The target was a UPF0147 family protein from Methanobrevibacter sp., a methane-producing archaeon; the sequence used may be a single domain of it. All structures and all verdicts on binding in this report were computed, and none was measured at the bench.

Target sequence: MSSQIDEVCEILDYIADNNTVPRNIREAAGDSSNLLKDEEQDQSIKISTVLGKLDEISNDPNIPVHARTLIWEVLSKLESI

The binder was a nanobody, a single antibody domain that meets its target mainly through three loops, CDR1, CDR2 and CDR3. Residues of both chains are numbered sequentially along the sequences shown.

Starting nanobody: QVQLQESGGGLVQAGGSLRVSCAASGRTEDILATAWFRQAPGKEREFLAAMWVYGSKHYGDSVRGRFTISRDYAKNSVDLQLDGLRPEDTAVYYCAAMEGFGDVSDPESYDYWGQGTQVTVSS

The two are predicted to dock like this:
């Protein structure tokens, strides 16, 4: 479980630092990674919040294919938790 | 389209080390994973190691602990450090890259392949 969250955060951090990805998507990825790492909040609430945010940006018409592919993998991994 | 070029192969004594490198050029922004395979004459292609673009690494069972995959950011390459080499490691070593999420150990997952670099380990 925590190793799956760790991998999700690695993917999100990669998106957040990838200058080929639009700023709004990079910021959503970074915010999501930071939230998942926040040990003060309930894990189910953190995951639900991140799922909603990432689902919304995965439908952004300006999202590059490589970013959408990564976000869909993040969604899939989080949903399996 | 993507081009992959391996380098660093050669002849080495048993117990020795080599580093093989995979340089990618062309439209590389969609590559999600890079992997190393090897093939000895008369044998099937064997998975050695893979690295996801975000850093996660995977190793084949036969090479775990002896081979190390890493990214060289200065050369923009994915390297495989081959330590503790044995004559059984003699093979052509291939670099491969895939654009999607697939089984990293399955050669059919990979969209691009290099021409290979020969590694020969003498006893």
């Amino acid at each position: 479980m925590s190793s799956q969250i760790d991998e999700v955060c690695e993917i999100l951090d990669y998106i957040a630092d990838n200058n080929t990805v639009p700023r709004n998507i990079r910021e959503a990825a970074g915010d999501s990674s930071n939230l998942l790492k926040d040990e003060e909040q309930d894990q189910s609430i953190k995951i639900s919040t991140v799922l909603g945010k990432l689902d919304e940006i995965s439908n952004d018409p300006n999202i590059p294919v490589h970013a959408r592919t990564l976000i869909w993998e993040v969604l899939s991994k989080l949903e399996s938790i | 389209q993507v081009q992959l070029q391996e380098s660093g192969g050669g002849l080495v004594q048993a117990g020795g080390s080599l580093r093989v490198s995979c340089a990618a050029s062309g439209r590389t922004e969609d590559i999600l994973a890079t992997a190393w395979f090897r093939q000895a004459p008369g044998k099937e292609r064997e998975f050695l190691a893979a690295m996801w673009v975000y850093g996660s690494k995977h190793y084949g069972d036969s090479v775990r602990g002896r081979f190390t995959i890493s990214r060289d950011y200065a050369k923009n390459s994915v390297d495989l450090q081959l330590d503790g080499l044995r004559p059984e490691d003699t093979a052509v070593y291939y670099c491969a890259a895939m654009e999607g999420f697939g089984d990293v150990s399955d050669p059919e997952s990979y969209d691009y392949w290099g021409q290979g670099t020969q590694v020969t380990v003498s006893s």

The modelled site lay on helical parts of the target. It combined acidic residues (E7, E10 and E73) with the nonpolar I11 and L70, the aromatic Y14 and the small, polar T69. Four binder residues made the main contacts. From CDR1, L32 packed on T69 and L70. From CDR2, V53 packed on Y14, while Y54 hydrogen-bonded to E7 and packed on E7, E10, I11, Y14 and L70. From CDR3, F101 packed on T69, L70 and E73.

Each candidate below carried one substitution and was compared with the template, the best design up to that point.

## P107V

This substitution replaced a CDR3 proline of the binder with valine. P107 had no steady contact with the target, so the exchange mainly altered the loop itself, removing a rigid residue and leaving a flexible, nonpolar one.

The candidate scored level with the starting design, which remained the template. V107 had no steady target contact either. With nothing touching the target before or after, a neutral prediction is unsurprising.

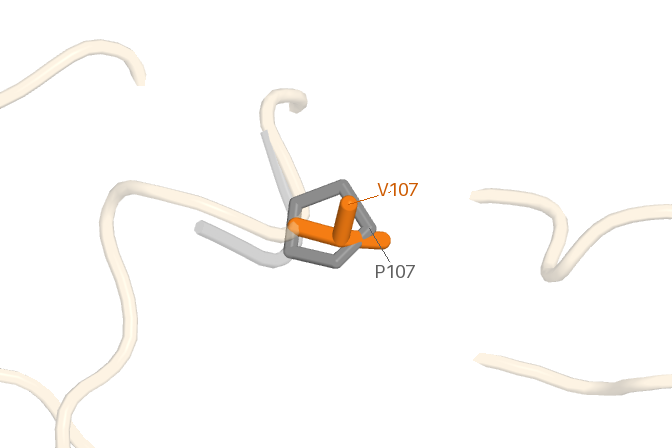
The P107V substitution, with the old side chain in gray and the new one in orange; no target residue, which would be blue, is close enough to be drawn. Only one of the repeated predictions is pictured each time, with dashes for its possible hydrogen bonds; the text follows the consensus of the predictions, so the two can differ.

## V53A

V53, in CDR2, packed on the target's Y14. Alanine kept the nonpolar character of the position but cut the side chain down to a single methyl group.

The candidate was expected to be a weaker binder than the template, which was kept. The model did not place the variant with confidence, so its contacts cannot be described. The smaller side chain probably offered less surface to Y14.

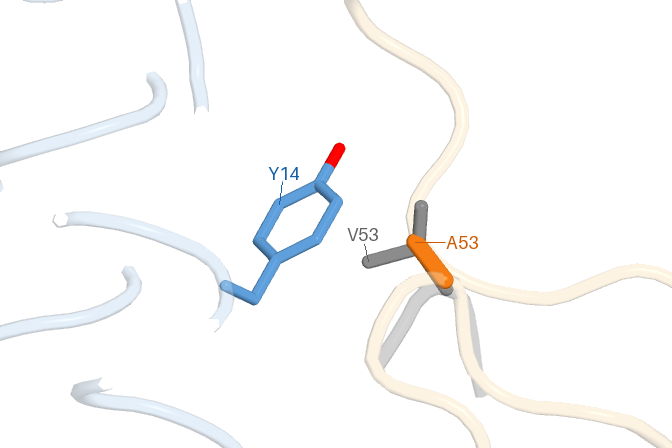
The V53A substitution beside target residue Y14.

## V53I

Here the same CDR2 valine, with its packing on the target's Y14, was enlarged to isoleucine. The side chain stayed branched and nonpolar and gained one carbon.

Predicted affinity was about the same, and the template stood. I53 packed on Y14 just as V53 had. The extra carbon brought no new target contact, which may be why the calculation saw little difference.

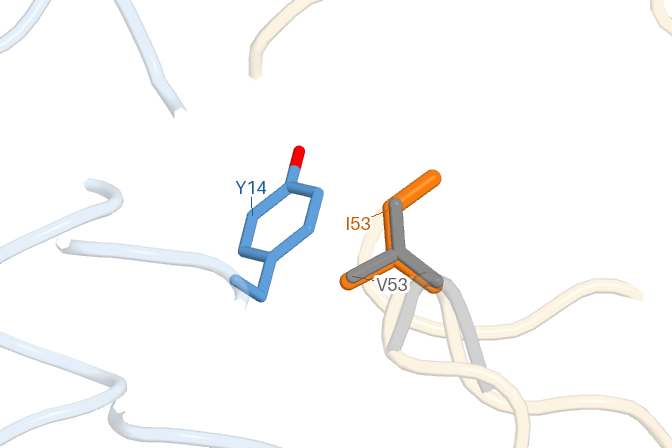
The V53I substitution beside target residue Y14.

## F101R

F101, in CDR3, packed on the target's T69, L70 and E73. Arginine replaced its aromatic ring with a long, positively charged chain, which might in principle have paired with the acidic E73.

The calculation strongly disfavored this candidate, and the template did not change. No reliable placement emerged for R101, so there is no sign that a salt bridge with E73 formed. A likely reason is that a charged group is a poor substitute for a nonpolar ring beside L70.

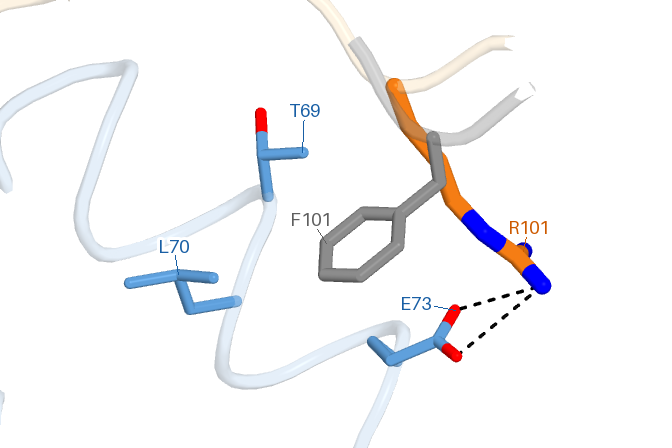
The F101R substitution beside target residues T69, L70 and E73.

## A33G

A33 sat in CDR1, next to L32, but had no steady contact with the target itself. Glycine removed its methyl group and made the backbone at that point more flexible.

This candidate scored above the template and replaced it, so G33 was carried forward. G33 had no steady target contact either, so the contacts do not explain the predicted gain. An indirect effect through the shape of the loop is possible, but the model does not show one.

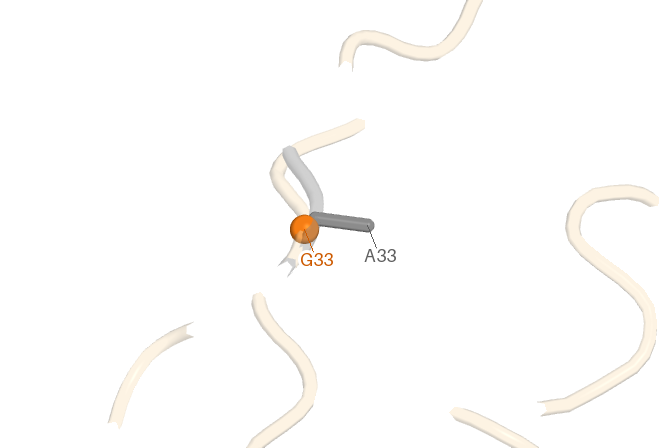
The A33G substitution, with no target residue close enough to be drawn.

## Y54F

In the new template, Y54 of CDR2 hydrogen-bonded to the target's E7 and packed on E7, E10, I11 and Y14. Phenylalanine kept the aromatic ring and removed only the hydroxyl group.

The loss in predicted affinity was large, and the template was retained. The variant had no confidently modelled placement. Because the ring was preserved, the result points to the hydroxyl: without it, the side chain could no longer hydrogen-bond to E7.

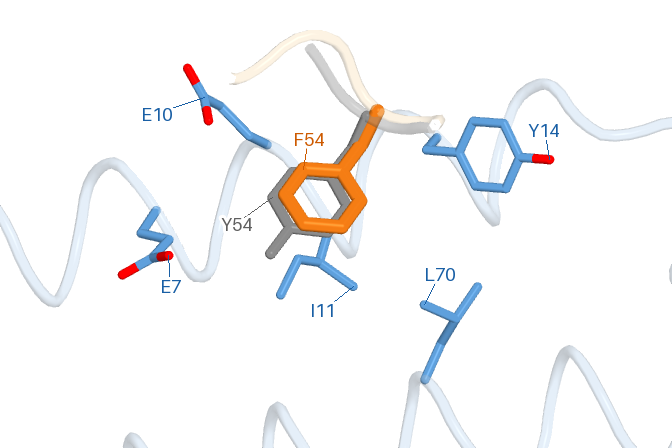
The Y54F substitution beside target residues E7, E10, I11, Y14 and L70.

## S56T

S56, also in CDR2, lay at the edge of the contact, only grazing the target's E7 and E10. Threonine kept the hydroxyl and added a methyl group.

The calculation separated the two designs very little, and S56 stayed in the template. The modelled contacts did grow, with T56 packing on E7 and hydrogen-bonding to E10. These additions did not amount to a predicted improvement, perhaps because a small, uncharged side chain gains little from two acidic neighbors.

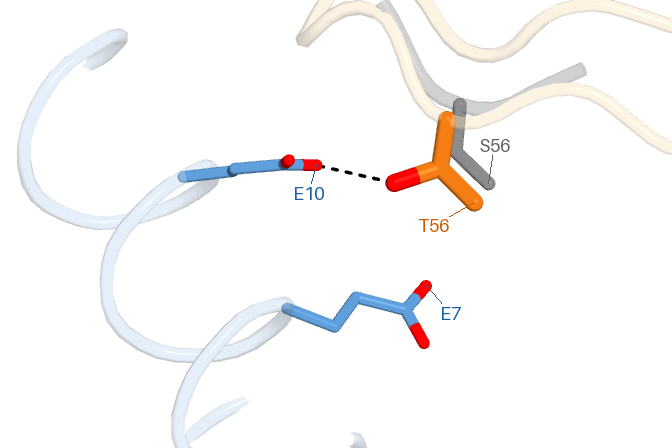
The S56T substitution beside target residues E7 and E10.

## Y54L

This substitution returned to Y54, with its hydrogen bond to the target's E7 and its packing on E7, E10, I11 and Y14. Leucine is nonpolar like much of a tyrosine ring, but it has neither the ring nor the hydroxyl.

The candidate was predicted to destabilize the complex severely, and the template was left as it was. Its placement was too uncertain for contacts to be assigned. Leucine cannot make the side-chain hydrogen bond to E7, which probably accounts for at least part of the loss.

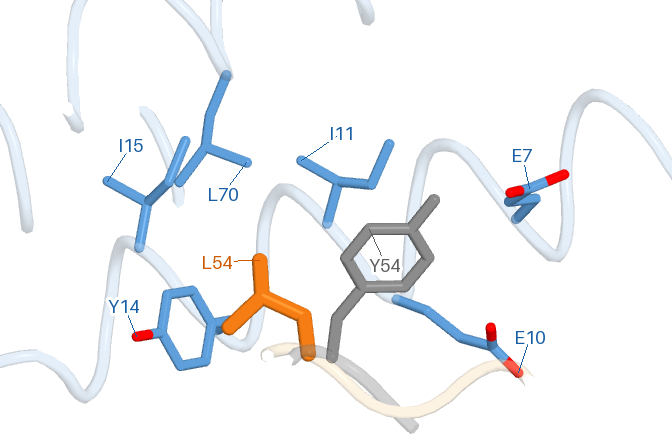
The Y54L substitution laid onto the earlier design's pose, beside target residues E7, E10, I11, Y14, I15 and L70.

## F101S

F101 of CDR3, packed on the target's T69, L70 and E73, was exchanged for serine. A large aromatic side chain thus gave way to a very small, polar one.

Predicted affinity was far lower, and F101 was kept in the template. The model gave no trustworthy position for S101. Serine is probably too small and too polar to replace the nonpolar packing that the ring supplied.

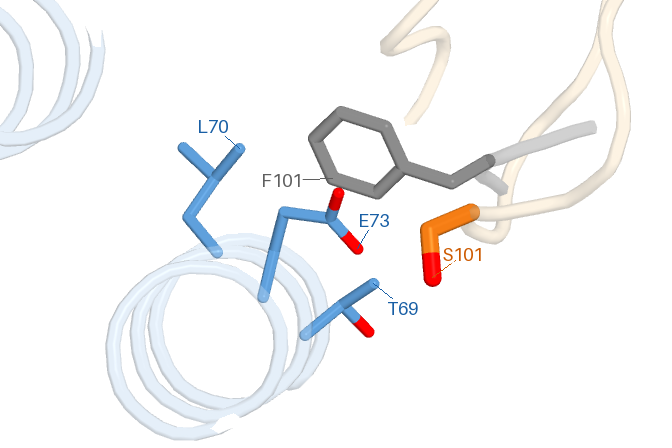
The F101S substitution beside target residues T69, L70 and E73.

## D30F

D30, in CDR1, hydrogen-bonded to the target's H66. Phenylalanine removed the negative charge and put a large aromatic ring in its place.

The two designs came out about even, and the template held. The contact with H66 survived in another form, since F30 packed on it instead of hydrogen-bonding. One kind of interaction appears to have made up for the other.

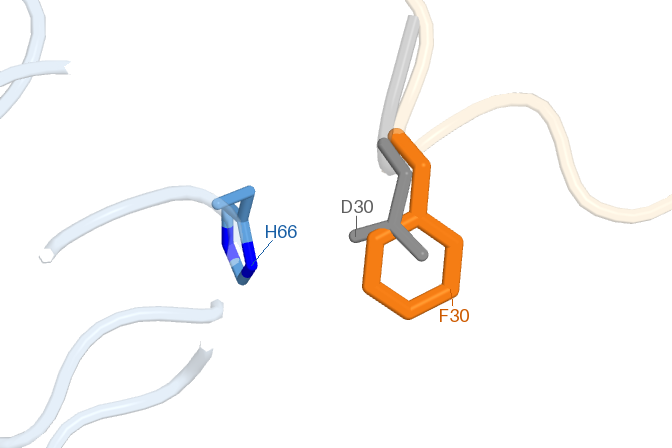
The D30F substitution beside target residue H66.

## L32G

L32, in CDR1, packed on the target's T69 and L70. Glycine took away the whole side chain.

The candidate was expected to be a weaker binder, and the template was not replaced. G32 had no steady target contact, and the hydrogen bond between the binder's D30 and the target's H66 was lost as well. The missing nonpolar side chain is the simplest explanation, although the loss at D30 may have contributed.

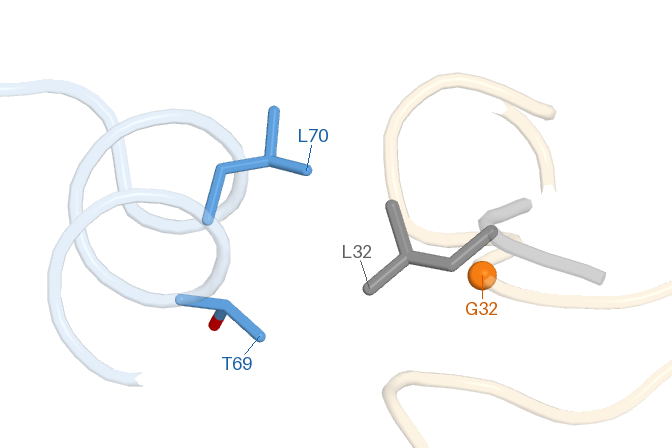
The L32G substitution beside target residues T69 and L70.

## L32K

At the same CDR1 position, packed on the target's T69 and L70, leucine was next replaced by lysine. Lysine is long enough to fill space, but its chain ends in a positive charge.

The calculation disfavored this candidate by a wide margin, and L32 remained in the template. The model did not settle on a dependable placement for K32. Placing a charge where a nonpolar side chain had met L70 is the probable problem.

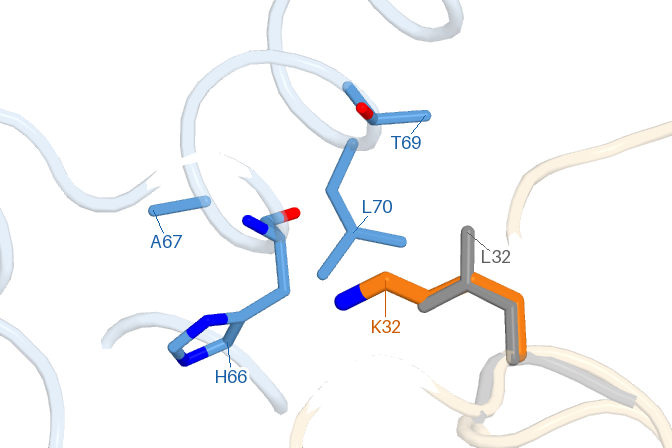
The L32K substitution laid onto the earlier design's pose, beside target residues H66, A67, T69 and L70.

## F101Y

F101, in CDR3, packed on the target's T69, L70 and E73. Tyrosine kept the aromatic ring and added a hydroxyl group, making this the mildest change in shape tried there up to then.

The candidate scored below the template, which was kept. Y101 still packed on E73, but its packing on T69 and L70 was gone. The added polar group may have suited this largely nonpolar contact poorly.

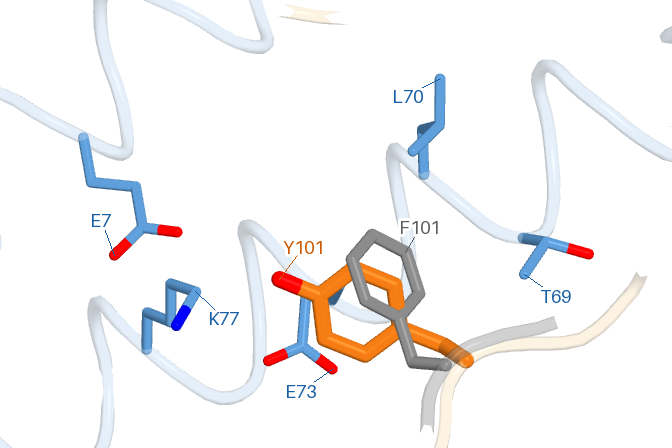
The F101Y substitution beside target residues E7, T69, L70, E73 and K77.

## Y54V

Y54 of CDR2, which hydrogen-bonded to the target's E7 and packed on E7, E10, I11 and Y14, was replaced by valine. The new side chain was nonpolar, branched and much smaller.

Predicted binding fell sharply, and the template stayed in place. No contacts could be assigned with confidence. Valine lacks both the bulk of tyrosine and a side-chain group able to hydrogen-bond to E7.

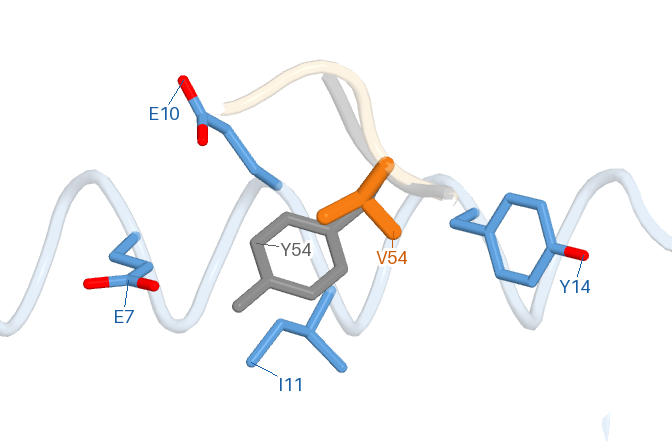
The Y54V substitution laid onto the earlier design's pose, beside target residues E7, E10, I11 and Y14.

## Y54I

Isoleucine was then tried in place of Y54, whose target contacts were again the hydrogen bond to E7 and the packing on E7, E10, I11 and Y14. It is larger than valine but equally nonpolar.

This candidate too was predicted to be much the weaker binder, so Y54 was retained. The modelled placement was again unreliable. The added size over valine did not restore a hydrogen-bonding group, in keeping with a need for the tyrosine hydroxyl.

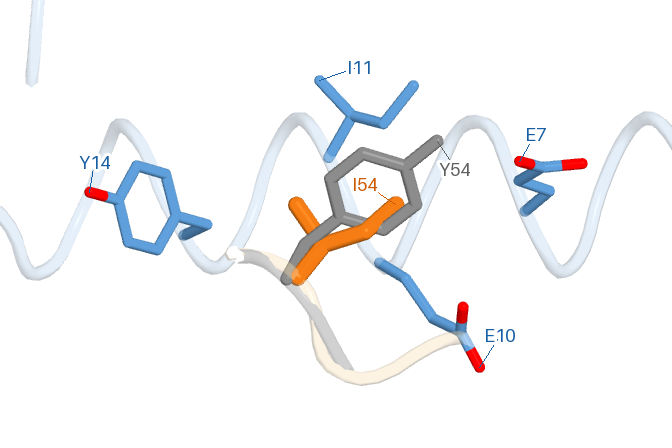
The Y54I substitution laid onto the earlier design's pose, beside target residues E7, E10, I11 and Y14.

## S56R

S56 of CDR2 only grazed the target's E7 and E10. Arginine replaced this small, neutral side chain with a long, positively charged one.

The calculation favored the candidate strongly, and it became the template, now carrying both G33 and R56. R56 packed on E7 and formed salt bridges with E7 and E10. The hydrogen bond from the binder's D30 to the target's H66 was lost, yet the prediction still improved greatly. Opposite charges meeting at this spot probably outweighed that loss.

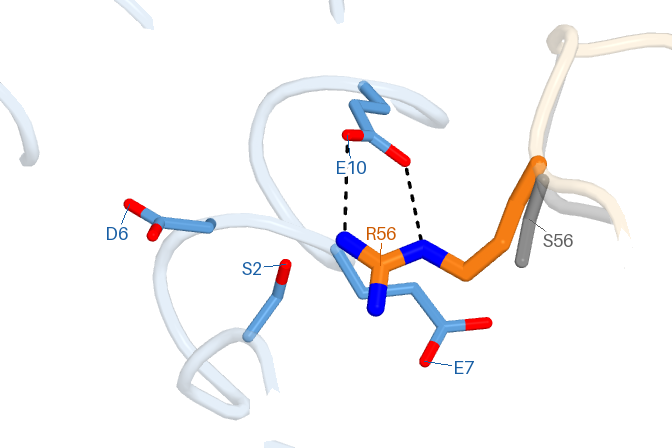
The S56R substitution beside target residues S2, D6, E7 and E10.

## F101M

F101 of CDR3, packed on the target's T69, L70 and E73, was replaced by methionine. The side chain remained large and nonpolar but became flexible and lost its ring.

The candidate ranked about equal to the template, which was not changed. M101 packed on E73 only, while the binder's Y54 gained packing on L70. A sizeable nonpolar side chain thus seems tolerated here even without aromaticity.

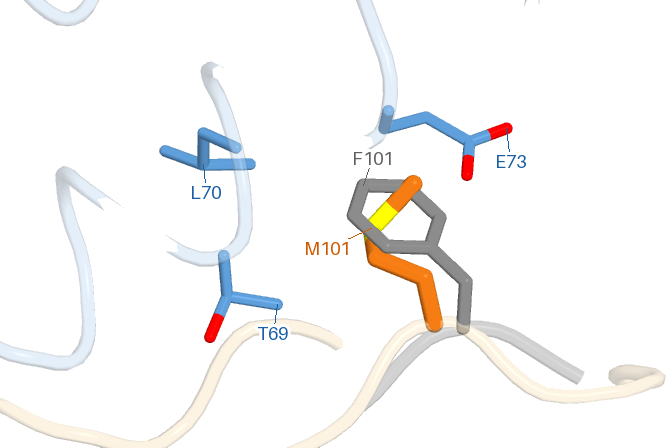
The F101M substitution beside target residues T69, L70 and E73.

## V53A on the template with G33 and R56

The exchange of V53 for alanine was made once more, now alongside G33 and R56. As before, V53 packed on the target's Y14, and alanine shortened it.

This time the candidate was predicted to stabilize the complex relative to the template, and A53 was carried forward. A53 kept its packing on Y14, and the binder's E29 gained packing on the target's T20. The same substitution had scored worse in the starting design, so its effect depended on the surrounding sequence. The contacts do not show whether G33, R56 or both made the difference.

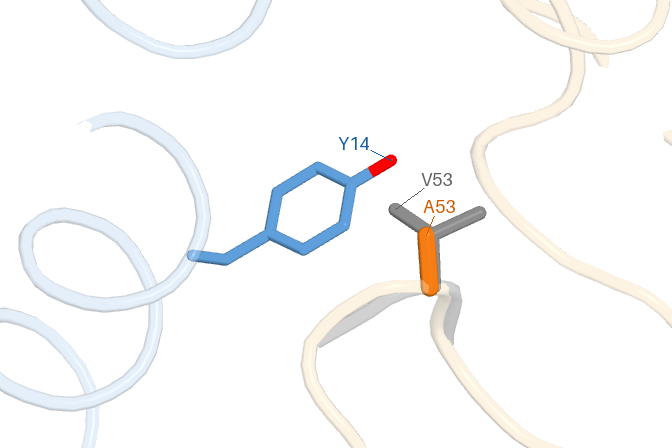
The V53A substitution in the later template, beside target residue Y14.

## The resulting design

The best design overall was the last candidate, which combined A33G, S56R and V53A. It was predicted to bind far more strongly than the starting nanobody, and its modelled interface was confident.

Best design: QVQLQESGGGLVQAGGSLRVSCAASGRTEDILGTAWFRQAPGKEREFLAAMWAYGRKHYGDSVRGRFTISRDYAKNSVDLQLDGLRPEDTAVYYCAAMEGFGDVSDPESYDYWGQGTQVTVSS

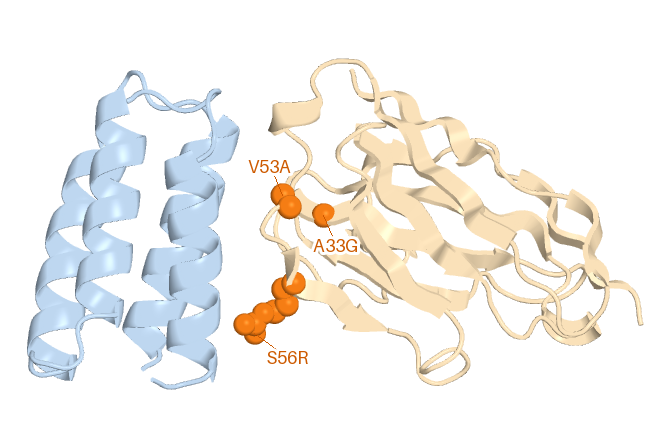
The whole complex, with the target in pale blue, the binder in pale orange and the side chains that differ from the start as orange spheres.

## What this target wants from a binder

The predictions favor a tyrosine at position 54, where all four nonpolar replacements fared far worse. The loss with phenylalanine, which differs only by the hydroxyl, makes the hydrogen bond to the target's E7 the likeliest key feature.

Position 56 is best given a positive charge facing the target's E7 and E10. Arginine brought a large predicted gain, whereas threonine, despite added contacts, brought none.

Positions 101 and 32 call for nonpolar side chains near the target's T69 and L70. At 101, phenylalanine and methionine scored alike, tyrosine was worse, and serine and arginine were far worse. At 32, leucine outscored glycine and, by more, lysine. Charge is best avoided at both positions.

Position 53 needs only a small or medium nonpolar side chain against the target's Y14. Valine and isoleucine were equivalent in the starting design, but the verdict on alanine changed with the template, so this position is worth retesting after other changes. At position 30, either a hydrogen bond or aromatic packing on the target's H66 appeared acceptable.

Glycine at position 33 was favored without a contact to explain it, and position 107 appeared indifferent to the one change tried. Whether any of these designs truly binds remains unknown.